The target was a thioredoxin family protein from Persicobacteraceae. Its binding site combined an aromatic patch with charged edges, and the starting design was a 76-residue minibinder. All structures and effects described here came from computational prediction, with no experimental confirmation.

Target sequence: MRQRIALLLLVGALFASSAFAQKKKIYDPSLNGKKQLLEAVTKAQATGKNVFVQVGGNWCSWCIKFEKFVNFNNDLGEILEKNYITVHLNYSKSNKNWDALEQLGFPQRFGFPVFVILDKNGNRIHTQDSGYLEKDGGYDHDKVKRFLENWTPKALSAESYKDKK

Starting binder sequence: VTEDEAFERIRRRFRRLIEQKGATNEDEKEDLMMDFMEELADNADDDDDDDDDDEDYAAFYRMPSSFRRRLWQLLQ

A model of the two together, with the target as the first chain:
Amino acid sequence: MRQRIALLLLVGALFASSAFAQKKKIYDPSLNGKKQLLEAVTKAQATGKNVFVQVGGNWCSWCIKFEKFVNFNNDLGEILEKNYITVHLNYSKSNKNWDALEQLGFPQRFGFPVFVILDKNGNRIHTQDSGYLEKDGGYDHDKVKRFLENWTPKALSAESYKDKK
Amino acid sequence: VTEDEAFERIRRRFRRLIEQKGATNEDEKEDLMMDFMEELADNADDDDDDDDDDEDYAAFYRMPSSFRRRLWQLLQ
């Protein structure tokens, strides 16, 4: 009886800790960034999507703001889910993912966050300075939406520009 | 307060932090910069400080992209 009650309380405490960690852990410093990119490209090929790489860290308030912003705006979240495999590529004291950043063409030169688009073959087709997406101390919905729409597989397909009325 | 004046105040705070922590190589300074930027963002939302000047600078400590880029460039 007492062991079963103690176990339930322990489980409850773990869930509470996970909730706090979730707010601070949209990036995982233990992951290998190059492996994350390879796995994302593989999934992008299998699903007909591109890859959306969010470069930053849990220390980075504007990185967390972007994640919250796209999650709270249903249309932005839907564009991401429908068209992209998302990678949160960590840059932090414990793991700077140097080889992944070199592969991506050193996007950290823009500061954090910075966004990189790969096609389904792993080619880097865009690097986006997050400053261009800001308005009034936050992110601008229309600028973010336009950015995400411009790099979808459909937007880059010649078929989208044939014989439309 | 202009962006340059705010940047110079923030740059001086970072330089003092480097001196206080004894950071001497690029990796140590970068690690401190990450801590410093996190602290600036936290303090921009914190109004517990009794210093009236800090209230005027809270918006600058939210680190718009121009500030974040300039701060990071200090390491280069």

The site included target Trp59, Trp62, Tyr91 and Phe112, flanked by Lys93, Lys96 and Glu134. In the starting model, the binder's second helix laid Met34 against Trp59 and Tyr91, while its Glu30, Asp31 and Asp35 paired with the lysines. Its fourth helix supplied Arg68 and Trp72. Each mutant was compared with the baseline, the best design up to that point.

## Mutant 1: Arg69Asn

With Arg69Asn in place, predicted binding stayed about level. Arg69, on the binder's fourth helix, had only grazed target Asp129, and asparagine similarly brushed Phe110. The positive charge seemed to contribute little in this design, and the baseline was unchanged.

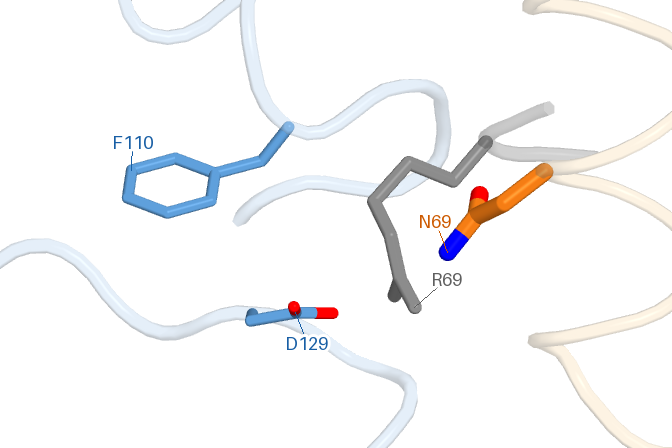
Arg69Asn near target Phe110 and Asp129, with the old side chain gray, the new one orange and target residues blue. The close-ups each come from a single predicted structure, whose polar contacts are dashed; the description keeps to bonds found in a majority of the models.

## Mutant 2: Ser65Ala

Following Ser65Ala, predicted binding was enhanced. Both residues hydrogen-bonded to target Glu134 through the backbone, so that bond needed no hydroxyl. Binder Arg69 also gained a hydrogen bond to the backbone of target Phe110. Alanine favors helices and may have steadied the fourth helix. It was carried forward.

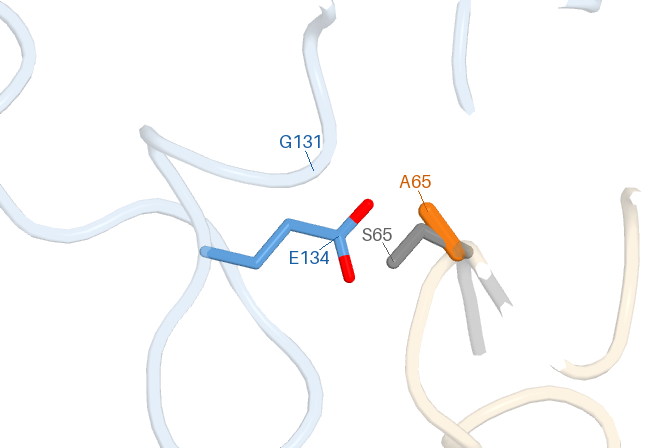
Ser65Ala beside target Gly131 and Glu134.

## Mutant 3: Ala65His

With Ala65His in place, the binder was predicted to underperform the baseline. Alanine had held its backbone against target Glu134, whereas the histidine mutant could not be placed reliably. A bulky ring plausibly crowded this close approach, and alanine stayed.

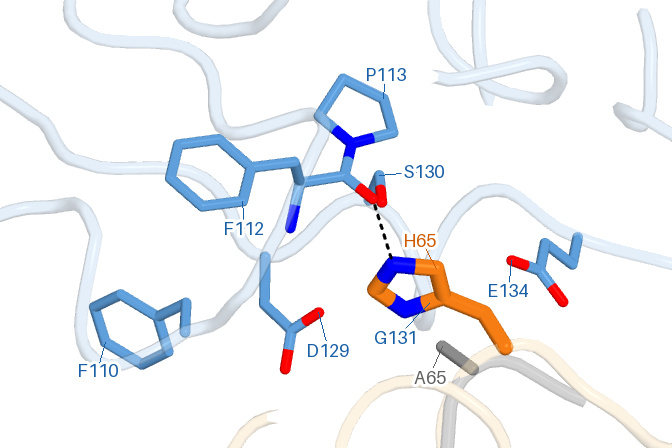
Ala65His among target Phe110, Phe112, Pro113, Asp129, Ser130, Gly131 and Glu134.

## Mutant 4: Glu38Gln

Glu38Gln left the baseline as the better predicted binder. Glu38, on the second helix, had rested against target Trp59, and glutamine yielded no dependable binding arrangement. Since the two are similar in size, the negative charge may have mattered near this lysine-rich surface. Glutamate was retained.

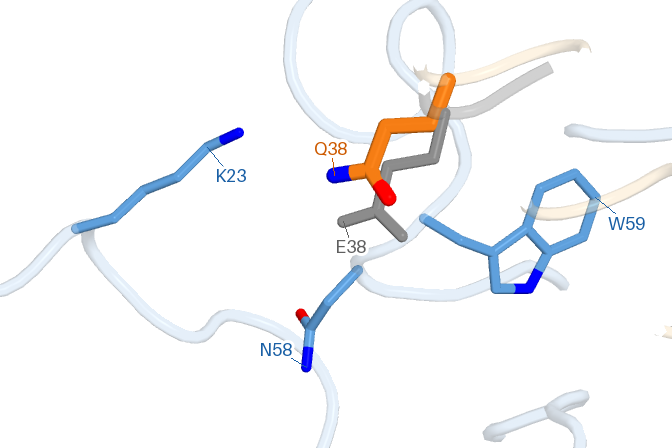
Glu38Gln near target Lys23, Asn58 and Trp59.

## Mutant 5: Leu75Ala

The binder was altered by Leu75Ala, and its modelled grip tightened. Neither residue, near the end of the fourth helix, made lasting contact with the target, but nearby binder Trp72 gained packing against target Tyr91. The smaller side chain perhaps let the helix settle differently. This mutant became the baseline.

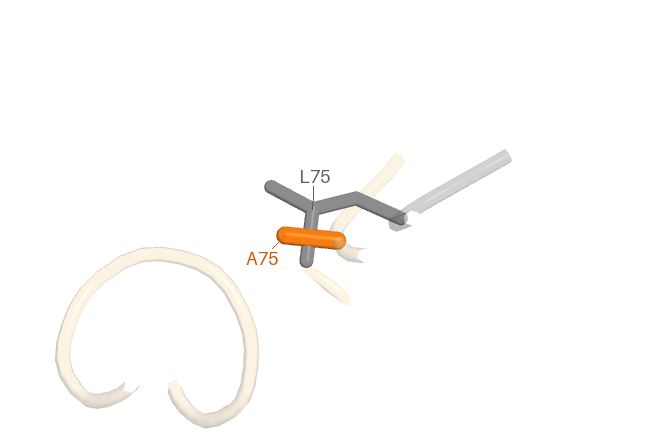
Leu75Ala, with no target residue close enough to draw.

## Mutant 6: Met34Phe

Under Met34Phe, the predicted interface became much weaker. Methionine had packed against target Trp59, Tyr91 and Ser92, and phenylalanine reached Lys93 and Lys96 as well. Binder Met37, Ala41 and Asp42 also picked up contacts, but Trp72 lost target Tyr91. The rigid ring may have disturbed the surrounding fit, a reminder that extra contacts need not improve a design. Methionine stayed.

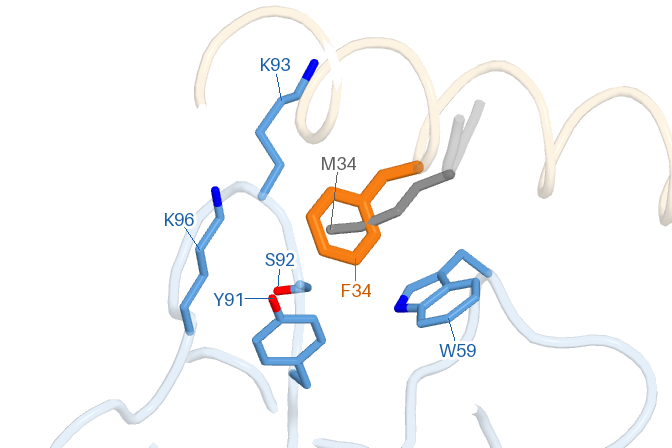
Met34Phe against target Trp59, Tyr91, Ser92, Lys93 and Lys96.

## Mutant 7: Met34Phe and Trp72Phe

With Met34Phe and Trp72Phe in place, predicted binding fell sharply. Met34 and Trp72 had both touched target Trp59 and Tyr91, with Trp72 also meeting Phe112, and the mutant had no trustworthy docked position. A smaller ring at 72 thus did not rescue Phe34, though its own cost could not be separated. Neither mutation was kept.

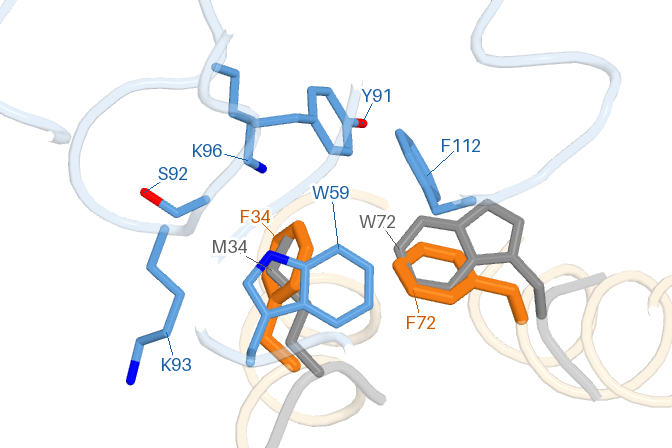
Met34Phe and Trp72Phe with target Trp59, Tyr91, Ser92, Lys93, Lys96 and Phe112.

## Mutant 8: Met33Phe

Following Met33Phe, computed binding was enhanced. Methionine had made no sustained target contact from the second helix, whereas phenylalanine lay against target Trp59, a natural partner for an aromatic ring. Binder Met37 also reached Trp59, and Met34 reached Lys93. Binder Trp72 left Trp59 and hydrogen-bonded to the backbone of target Gln108. Phe33 joined the baseline.

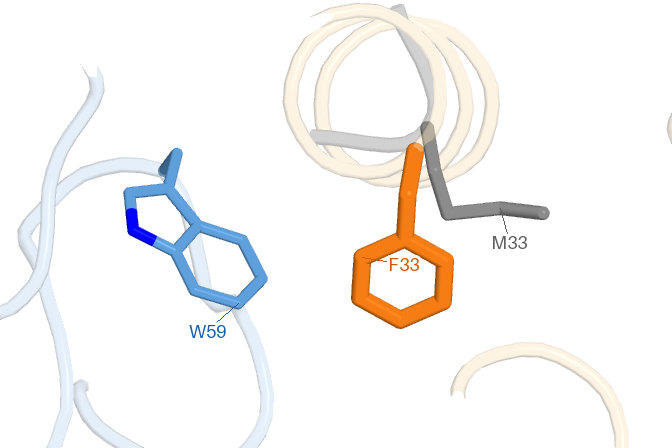
Met33Phe beside target Trp59.

## Mutant 9: Asp27Tyr

With Asp27Tyr in place, the binder was predicted to fall far short of the baseline. Aspartate, on the second helix, had formed a salt bridge with target Lys96, while tyrosine found no lasting partner. The binder shifted, and its Ala65 lost the bond to target Glu134. The charge pair probably helped position the whole binder, and Asp27 stayed.

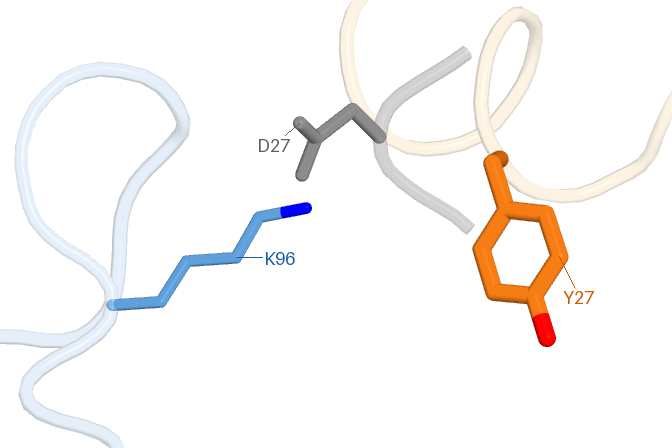
Asp27Tyr near target Lys96.

## Mutant 10: Met34Phe and Arg69Tyr

Met34Phe with Arg69Tyr left the baseline as by far the better predicted binder. Phe34 kept methionine's partners. Arg69 had by now been packing against target Phe110 and pairing with Asp129, and tyrosine did neither. The binder moved, gaining contacts through Glu38, Asp42 and Asp45 but losing its links to target Lys96 from Asp27, Glu134 from Ala65 and Tyr91 from Trp72. This mutant alone could not apportion the loss, and it was set aside.

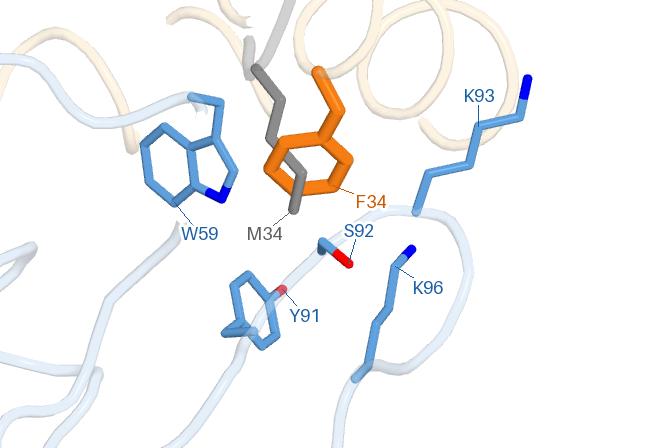
Met34Phe with target Trp59, Tyr91, Ser92, Lys93 and Lys96.

## Mutant 11: Met34Phe

The binder was altered by Met34Phe alone, and its predicted grip tightened. Phenylalanine kept the contacts with target Trp59, Tyr91, Ser92 and Lys93, and binder Glu30 gained packing against Tyr91. The only sequence difference from mutant 6 was Phe33, which apparently rearranged the packing so that a ring fitted at 34. The result also implicated Arg69Tyr in the loss seen with mutant 10. Phe34 was carried forward.

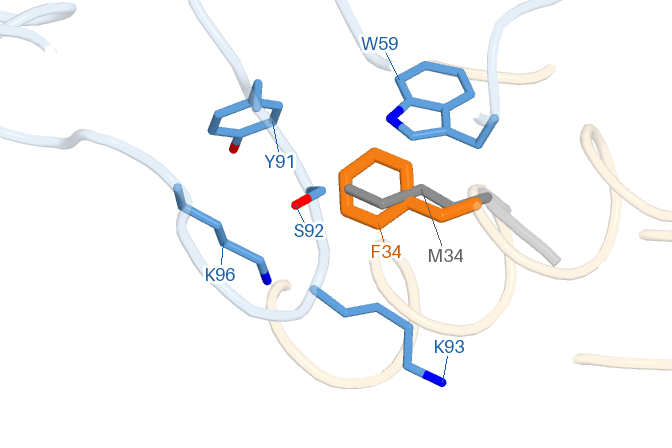
Met34Phe amid target Trp59, Tyr91, Ser92, Lys93 and Lys96.

## Mutant 12: Ala41Met and Tyr61Leu

Under Ala41Met and Tyr61Leu, the modelled interface became stronger. Ala41, on the second helix, had scarcely reached target Ser61, whereas the longer, nonpolar methionine covered Trp59, Ser61 and Ile64. On the third helix, Leu61 gave up tyrosine's packing against target Lys65 but kept the backbone hydrogen bond. Binder Met63 gained a backbone bond to target Trp62. Neither mutation was tested alone, so they shared the credit, and both were kept.

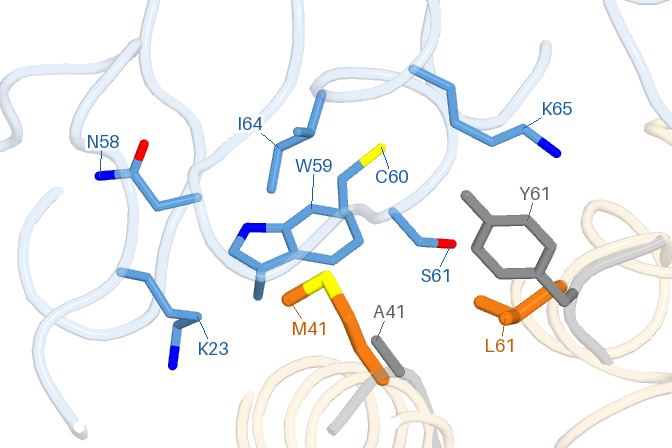
Ala41Met and Tyr61Leu near target Lys23, Asn58, Trp59, Cys60, Ser61, Ile64 and Lys65.

## Mutant 13: Ala65Ser and Leu74Val

With Ala65Ser and Leu74Val in place, predicted binding fell. Serine preserved the backbone bond to target Glu134, and position 74 stayed off the target, so the contacts offered no explanation. Both new residues favor helices less than those they replaced, which might have unsettled the fourth helix. The baseline stood.

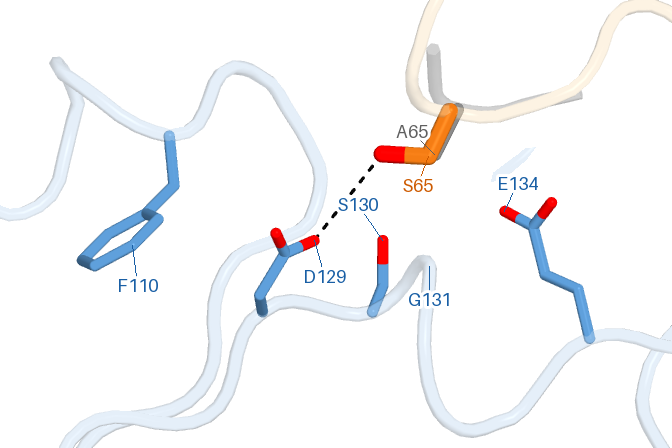
Ala65Ser near target Phe110, Asp129, Ser130, Gly131 and Glu134.

## Mutant 14: Arg15Glu and Leu17Lys

Following Arg15Glu and Leu17Lys, predicted binding was essentially unaltered. Both positions lay on the first helix and engaged the target neither before nor after. Binder Asp27 lost a backbone bond to target Lys96 without evident cost. Neither mutation was adopted.

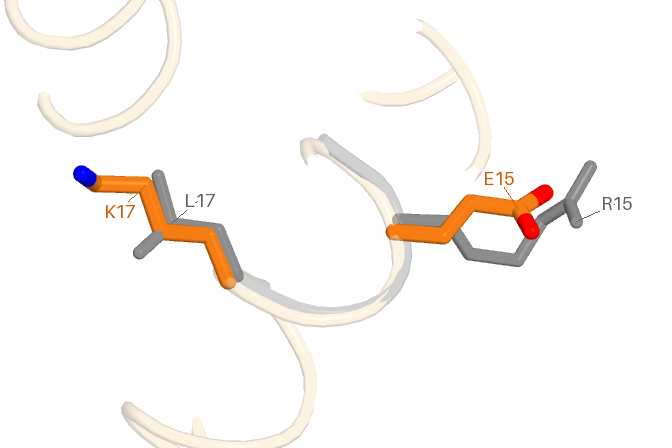
Arg15Glu and Leu17Lys, with no target residue close enough to draw.

## Mutant 15: Leu17Lys and Asp52Glu

With Leu17Lys and Asp52Glu in place, the binder was predicted to roughly match the baseline. The old and new side chains, on the first and third helices, had no persistent target partners, which probably explained the indifference. The baseline remained.

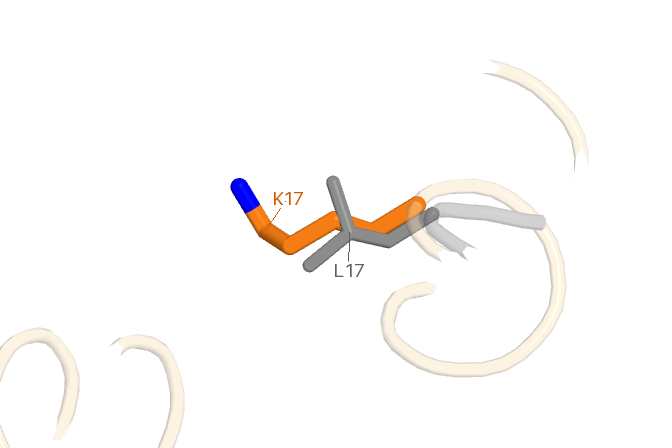
Leu17Lys, with no target residue near enough to show.

## Mutant 16: Asp4Glu

Asp4Glu left the baseline about matched in predicted binding. It lengthened an acidic side chain on the first helix, where neither version held on to the target, and it was not carried forward.

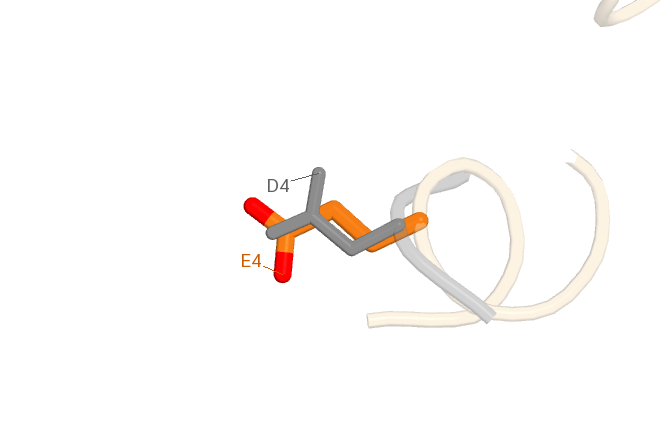
Asp4Glu, with no target residue within drawing range.

## Mutant 17: Trp72Val

The binder was altered by Trp72Val, and its predicted grip loosened greatly. Tryptophan had spanned target Tyr91, Gln108, Gly111 and Phe112 and hydrogen-bonded to the Gln108 backbone. With valine, no credible complex emerged. Its short side chain can neither cover that surface nor donate a hydrogen bond, which likely explained the loss. Trp72 stayed.

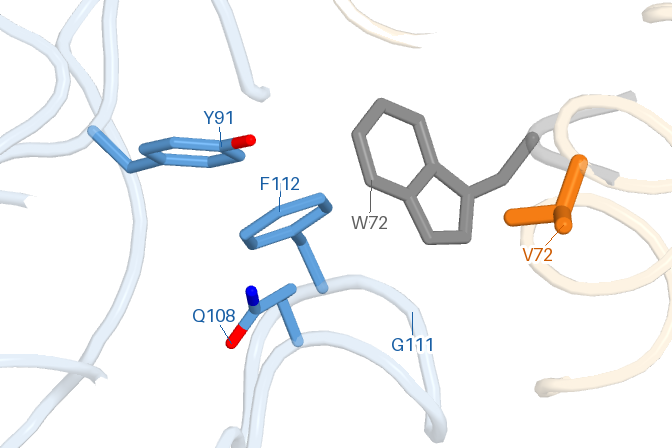
Trp72Val laid onto the earlier design's pose, with target Tyr91, Gln108, Gly111 and Phe112.

## What the target wants

The best design was mutant 12, carrying Met33Phe, Met34Phe, Ala41Met, Tyr61Leu, Ser65Ala and Leu75Ala. Its interface was modelled with confidence, and it was predicted to bind far better than the start.

Final binder sequence: VTEDEAFERIRRRFRRLIEQKGATNEDEKEDLFFDFMEELMDNADDDDDDDDDDEDYAAFLRMPASFRRRLWQLAQ

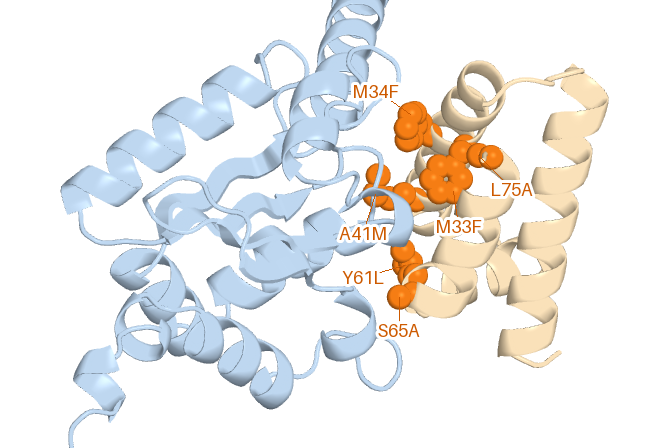
The final complex, with the target pale blue, the binder pale orange and side chains that differ from the start as orange spheres.

The predictions favored nonpolar cover for target Trp59, supplied by binder Phe33, Phe34, Met37 and Met41, with Phe34 helping only once Phe33 was present. They favored the large ring of binder Trp72 against target Tyr91 and Phe112, and small alanines at binder positions 65 and 75.

Around that core, the preferred design matched charges. Binder Asp27, Glu30, Asp31 and Asp35 faced target Lys93 and Lys96, while binder Arg68 and Arg69 paired with target Glu134 and Asp129. The predictions argued against removing the acids at binder positions 27 and 38, adding bulk at 65, placing tyrosine at 69 or shrinking Trp72. The changes tried on the first helix made little difference.